# Nanobody variants against human SPTBN5

The target was human spectrin beta chain, non-erythrocytic 5 (SPTBN5).

Target sequence: TPTMEGSLEFKQHLLPGGRQPSSSSWDSCRGNLQGSSLSLFLDERMAAEKVASIALLDLTGARCERLRGRHGRKHTFSLRLTSGAEILFAAPSEEQAESWWRALGSTAA

Starting nanobody, numbered sequentially along the chain: DVQLVESGGGLVQPGGSLRLSCAASGFYFYAYAVGWFRQAPGKEREFIGGISMRGRHDIYAVSVKGRFTISRDNSKNTLYLQMNSLRPEDTAVYYCAAKTGFAWELPTEYDYWGQGTLVTVSS

Predicted starting complex, target first:
Amino acid sequence: TPTMEGSLEFKQHLLPGGRQPSSSSWDSCRGNLQGSSLSLFLDERMAAEKVASIALLDLTGARCERLRGRHGRKHTFSLRLTSGAEILFAAPSEEQAESWWRALGSTAA
Amino acid sequence: DVQLVESGGGLVQPGGSLRLSCAASGFYFYAYAVGWFRQAPGKEREFIGGISMRGRHDIYAVSVKGRFTISRDNSKNTLYLQMNSLRPEDTAVYYCAAKTGFAWELPTEYDYWGQGTLVTVSS
């Protein structure tokens, strides 16, 4: 049973090693947090079938921060991985962004 | 039966252009990020760039930024690498590779690989 699941938008802000991508724009996914892993799926069908996740992120040692209305979205938080990669997320509401932030922060510690 | 097949390699003069293609089959191409790598004789495989499954994120190595462009046509299950302003140091075997997730630099993260196509830049 996942700790947290729901619709998110995401944007790759920093690559491993801390370099910026050449281009990056917001994309949609279905997030699924289970254990220390965050899975992102293209849509609800792929999440339900557990087919071809867009990403499987190991949260060990990661940091999660609330960003509050940055990068063209209102309900945002960031996830910085130990590799130096940083992904921005936007939730559909402030309440959901807070819930994600709390769940990710406790998993990452 | 998963396949990635590169084509379009050949001999070109410095300053010239080539377009490589990578034809994909046997998997849901649009669900995968794709990367291009190259390997010159005696050197380690080098990440050139990558593009996300929907094209919302792309990455280029500093050595090729501004000269190379990655694009994909999901309706044809094909990935392209447009190479302009070619230099002798671009001589290498070029590989396309696919993975789920982000098209990052580490080759060990890629699930599927093509056999490569040779590009030689020489006067």

All structures and outcomes here were computed from predictions of the binding interface, not measured.

## 1. Positions 30 and 54

The first candidate swapped Y to A at position 30 (CDR1) and R to H at position 54 (CDR2). Binder Y30 had grazed target L42, R45 and M46, while R54 had formed a salt bridge with target D27 and hydrogen bonds to the S28 and L42 backbone.

The predicted call was far worse than the starting baseline, and no reliable complex emerged. Histidine, shorter and mostly uncharged, probably could not replace arginine, though neither swap was tested alone.

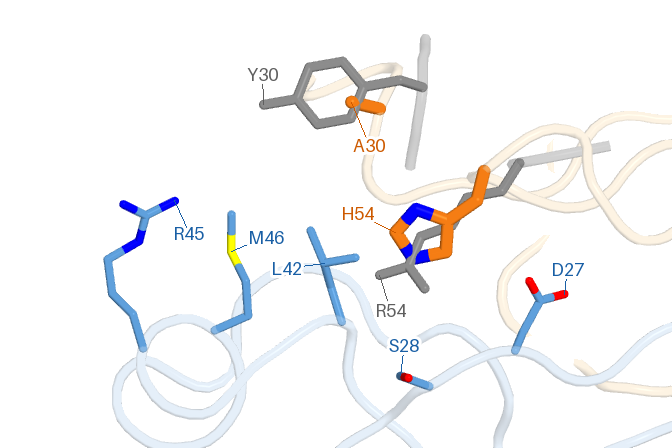
R to H at position 54 and Y to A at position 30 (old side chains gray, new orange), with target D27, S28, L42, R45 and M46 in blue. The close-ups each come from a single predicted structure, whose polar contacts are dashed; some don't hold up in repeat predictions, and the text doesn't count them.

## 2. Positions 54 and 56

This candidate paired R to Y at position 54 with R to T at position 56. Both arginines had rested against target D27, and the R56 backbone had hydrogen-bonded to target S25.

The predicted effect was strongly unfavorable for binding. The binder could not be placed with confidence, perhaps because two positive charges beside an acidic residue were gone.

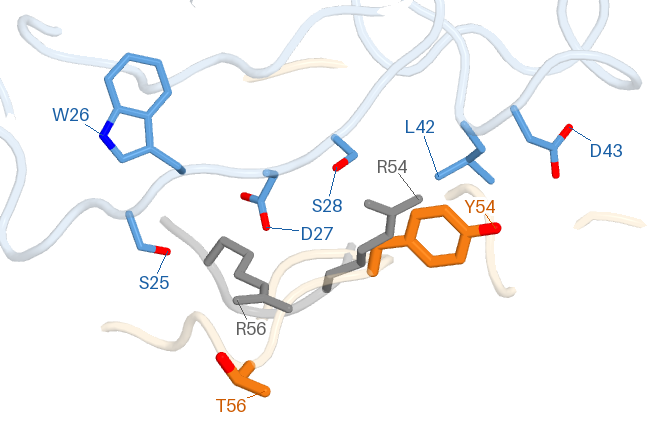
R to Y at position 54 and R to T at position 56, near target S25, D27, S28 and L42.

## 3. Positions 30 and 56

The swaps were Y to D at position 30, lightly touching target L42, R45 and M46, and R to L at position 56, beside target S25 and D27.

In this binder, the pair reduced predicted binding. Binder D30 only grazed target L42, while L56 kept the backbone pairing with target S25 but lost another hydrogen bond to it. Other contacts shifted both ways. Losing positive charge near target D27 may have contributed.

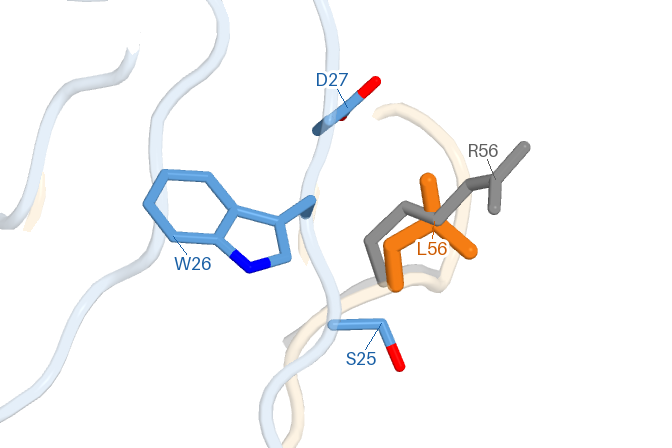
R to L at position 56, with target S25, W26 and D27.

## 4. Positions 30 and 53

Y to V at position 30 came with M to V at position 53. Binder Y30 had been peripheral, whereas M53 had lain against target L42 and I54.

The computed call was better, and both swaps entered the baseline. V30 brushed target L42, and V53 retained target I54. Binder Y28 and A31 gained contact with target A52, and binder I59 with target P21. Compact hydrophobic side chains may have let the loops settle closer, but neither valine could be credited alone.

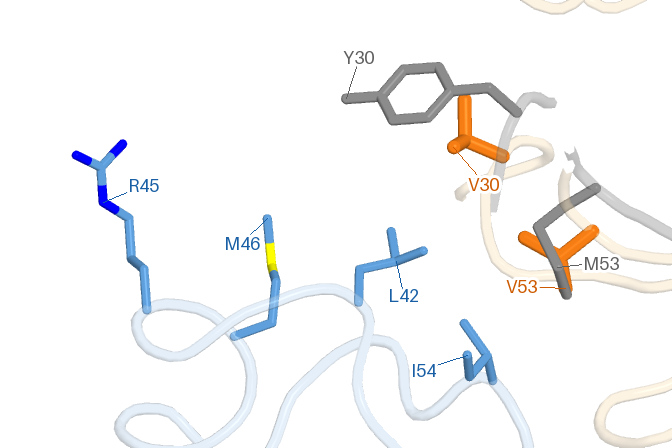
M to V at position 53 and Y to V at position 30, with target L42, R45, M46 and I54.

## 5. Position 53

This candidate swapped V to R at position 53, where valine had contacted target I54.

The modelled effect on binding was strongly unfavorable, leaving no dependable pose. A long, charged side chain probably suited this hydrophobic spot less than valine or methionine did.

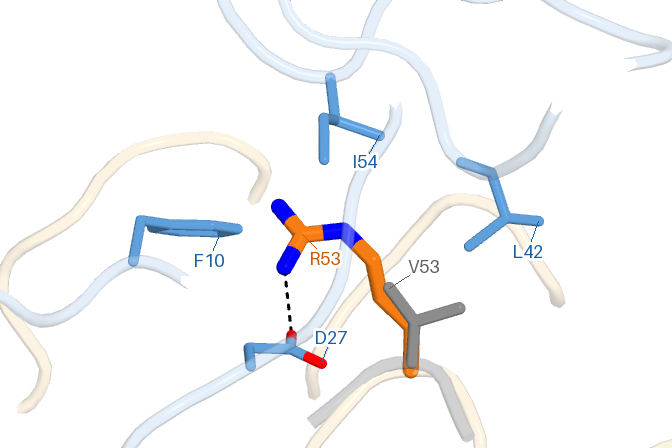
V to R at position 53, with the old binder overlaid on the new pose, near target F10, D27, L42 and I54.

## 6. Positions 30 and 102

V to Y at position 30 accompanied F to M at position 102 (CDR3). V30 had skimmed target L42, and F102 had nestled among target F10, Q12, L57 and I87.

Together the swaps sharply reduced predicted binding, and the binder's placement became uncertain. Since the starting design had accommodated Y30, suspicion fell on exchanging a flat aromatic ring for flexible methionine.

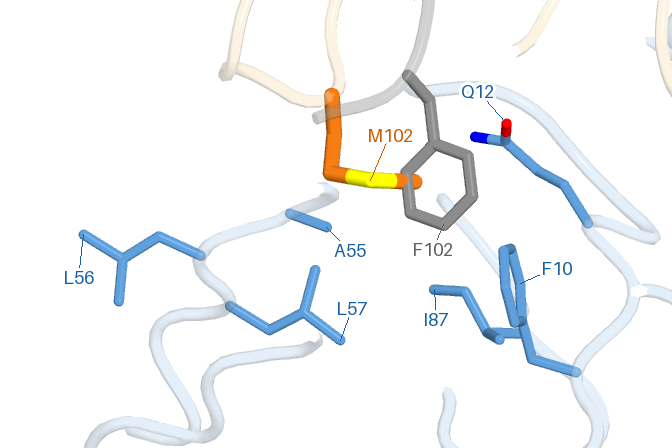
F to M at position 102, with target F10, Q12, A55, L57 and I87.

## 7. Positions 30 and 54

Here V to Y at position 30, next to target L42, was joined by R to Q at position 54, the salt-bridge partner of target D27.

The prediction came out far worse, without a trustworthy complex. Glutamine can donate hydrogen bonds but has no charge, so the missing salt bridge was a plausible cause, although the tyrosine may have contributed.

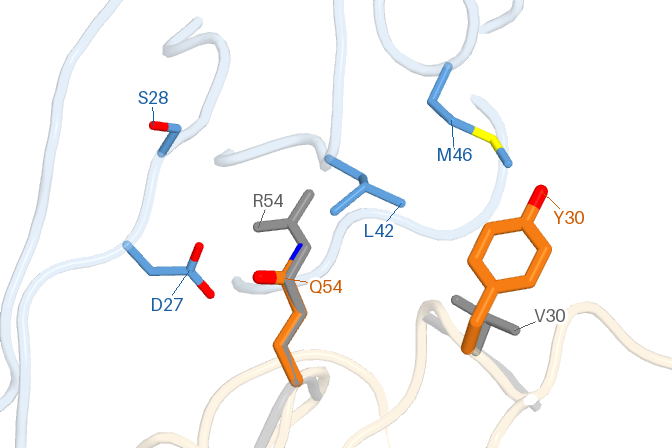
R to Q at position 54 and V to Y at position 30, with target D27, S28, L42 and M46.

## 8. Positions 56 and 104

The candidate combined R to L at position 56 with W to L at position 104. R56 had engaged target S25 and D27. W104 had hydrogen-bonded to target Q12 and leaned on Q12, P16 and A85.

The computed effect was strongly unfavorable for binding, and no convincing pose remained. Binder L56 had still allowed one in candidate 3, which pointed tentatively to the loss of tryptophan's ring and hydrogen-bond donor.

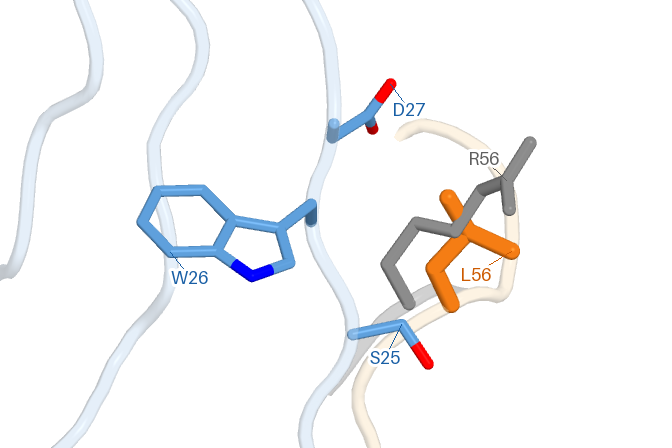
R to L at position 56, beside target S25, W26 and D27.

## 9. Positions 56 and 58

The swaps were R to K at position 56 and D to E at position 58. R56 had contacted target S25 and D27. D58 had paired its backbone with target S22 and S23, and its side chain had also bonded to S23.

The pair boosted predicted binding and joined the baseline. K56 preserved arginine's contacts and charge, while E58 kept only the backbone pairing. Binder F102 gained target A55, and W104 lost its packing against target Q12. These contacts did not clearly explain the gain.

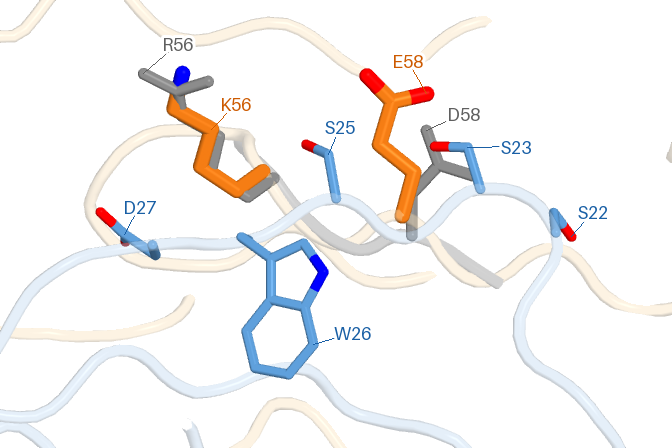
R to K at position 56 and D to E at position 58, with target S22, S23, S25 and D27.

## 10. Position 101

This candidate swapped G to N at position 101, whose backbone had hydrogen-bonded to that of target I54.

The predicted call was far worse, with no reliable binding geometry. The close backbone approach may have required glycine's small size or unusual flexibility.

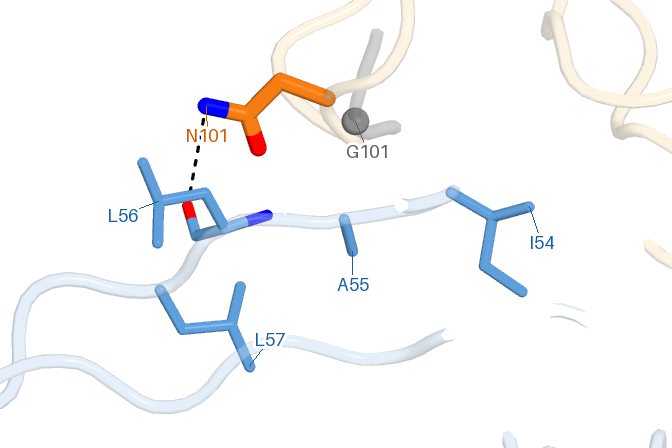
G to N at position 101, with target I54, A55, L56 and L57.

## 11. Positions 54 and 58

R to K at position 54 came with E to D at position 58. R54 had linked target D27, S28 and L42, and E58 had run alongside target S22 and S23.

The expected effect on binding was strongly unfavorable, and the complex could not be modelled confidently. Because D58 had been tolerated earlier, lysine was the likelier cause. It kept the charge but lacked arginine's branched array of hydrogen-bond donors.

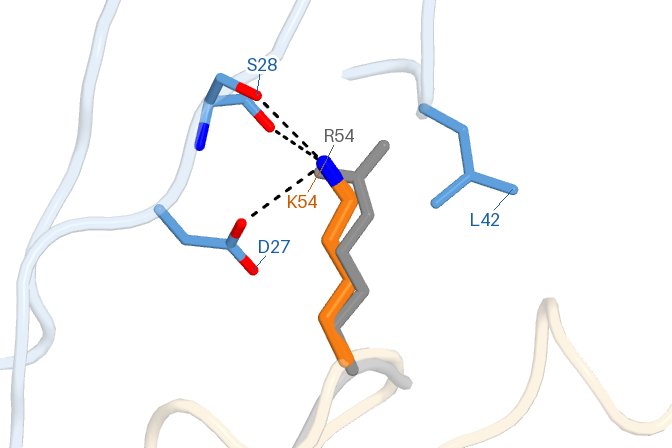
R to K at position 54, with target D27, S28 and L42.

## 12. Position 28

The single swap was Y to I at position 28 (CDR1), where tyrosine had rested on target M46 and A52.

In this binder, it greatly boosted predicted binding and was carried into the baseline. I28 retained only target A52. However, binder V53 reached target L42, T100 met target I54, and the F102 backbone bonded to target Q12, while H57 lost its bond to the target S25 backbone. The smaller residue possibly let the other loops seat better.

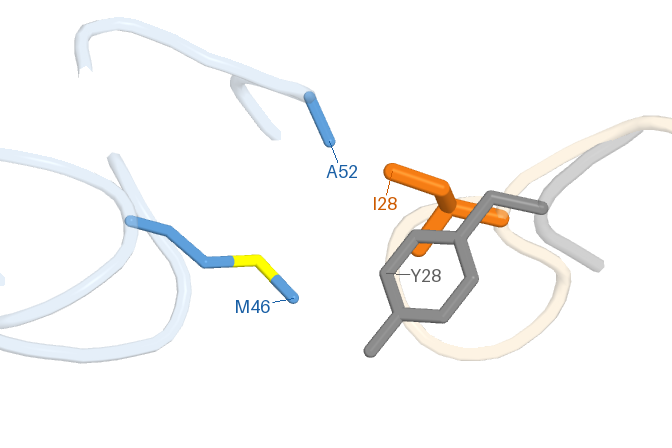
Y to I at position 28, with target M46 and A52.

## 13. Positions 103 and 104

A to L at position 103 was paired with W to S at position 104. A103 had grazed target P16, and W104 had hydrogen-bonded to target Q12.

The computed call was far worse. The L103 backbone bonded to target Q12, but S104 merely brushed target P16, and the contacts gained in candidate 12 disappeared. Tryptophan may have helped position CDR3, though the bulkier leucine could also have disturbed it.

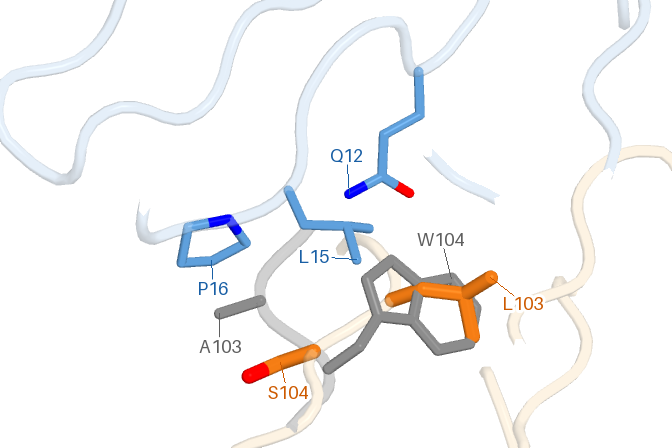
A to L at position 103 and W to S at position 104, with the old binder overlaid on the new pose, near target Q12, L15 and P16.

## 14. Position 57

This candidate swapped H to W at position 57. Histidine had sat against target F10, K11, Q12 and S24, hydrogen-bonding to S24 and the Q12 backbone.

The predicted effect was unfavorable for binding. W57 kept those neighbors and added target P21, but the hydrogen bonds vanished, as did the backbone bond from binder E58 to target S23. Extra surface apparently could not make up for histidine's polar fit.

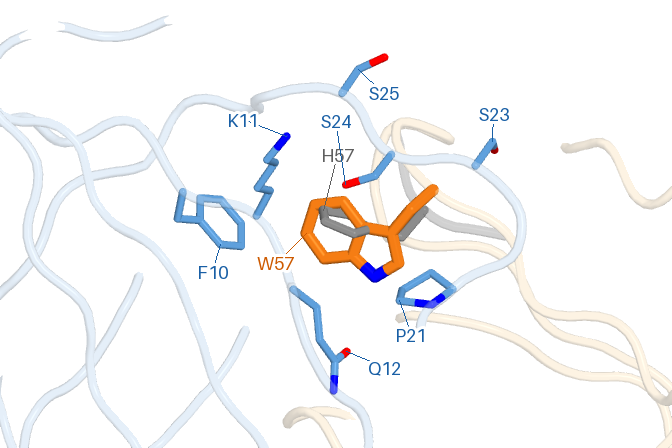
H to W at position 57, with target F10, K11, Q12, P21 and S24.

## The best design and what the target favored

Candidate 12 ranked best, with predicted binding far better than the start. It carried I28, V30, V53, K56 and E58.

Final sequence: DVQLVESGGGLVQPGGSLRLSCAASGFIFVAYAVGWFRQAPGKEREFIGGISVRGKHEIYAVSVKGRFTISRDNSKNTLYLQMNSLRPEDTAVYYCAAKTGFAWELPTEYDYWGQGTLVTVSS

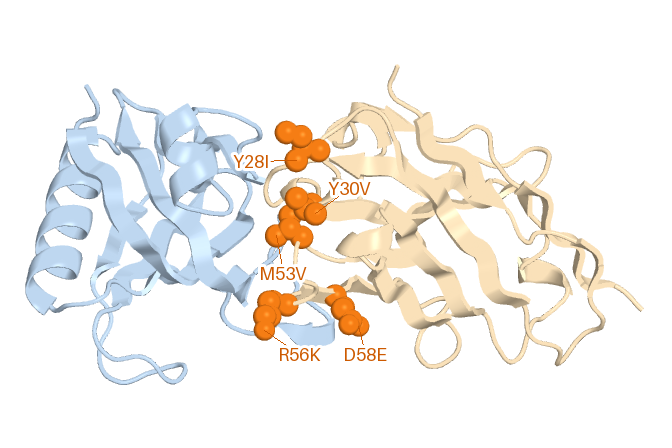
The final complex, with the target pale blue, the binder pale orange and side chains that differ from the start as orange spheres.

The predictions favored an interface carried by CDR2 and CDR3. In CDR2, this meant arginine at 54 against target D27, hydrogen-bonding histidine at 57, and backbone pairing through 56 and 58, preferably with a positive side chain at 56. In CDR3, it meant glycine at 101 beside target I54 and, judging from paired swaps, phenylalanine at 102 near target F10, L57 and I87 and tryptophan at 104 toward target Q12.

Modest aliphatic side chains at binder positions 28, 30 and 53 were favored along target L42, A52 and I54. The predictions argued against arginine at 53, asparagine at 101 and a bulky ring at 57, and against every candidate that replaced R54, even with lysine.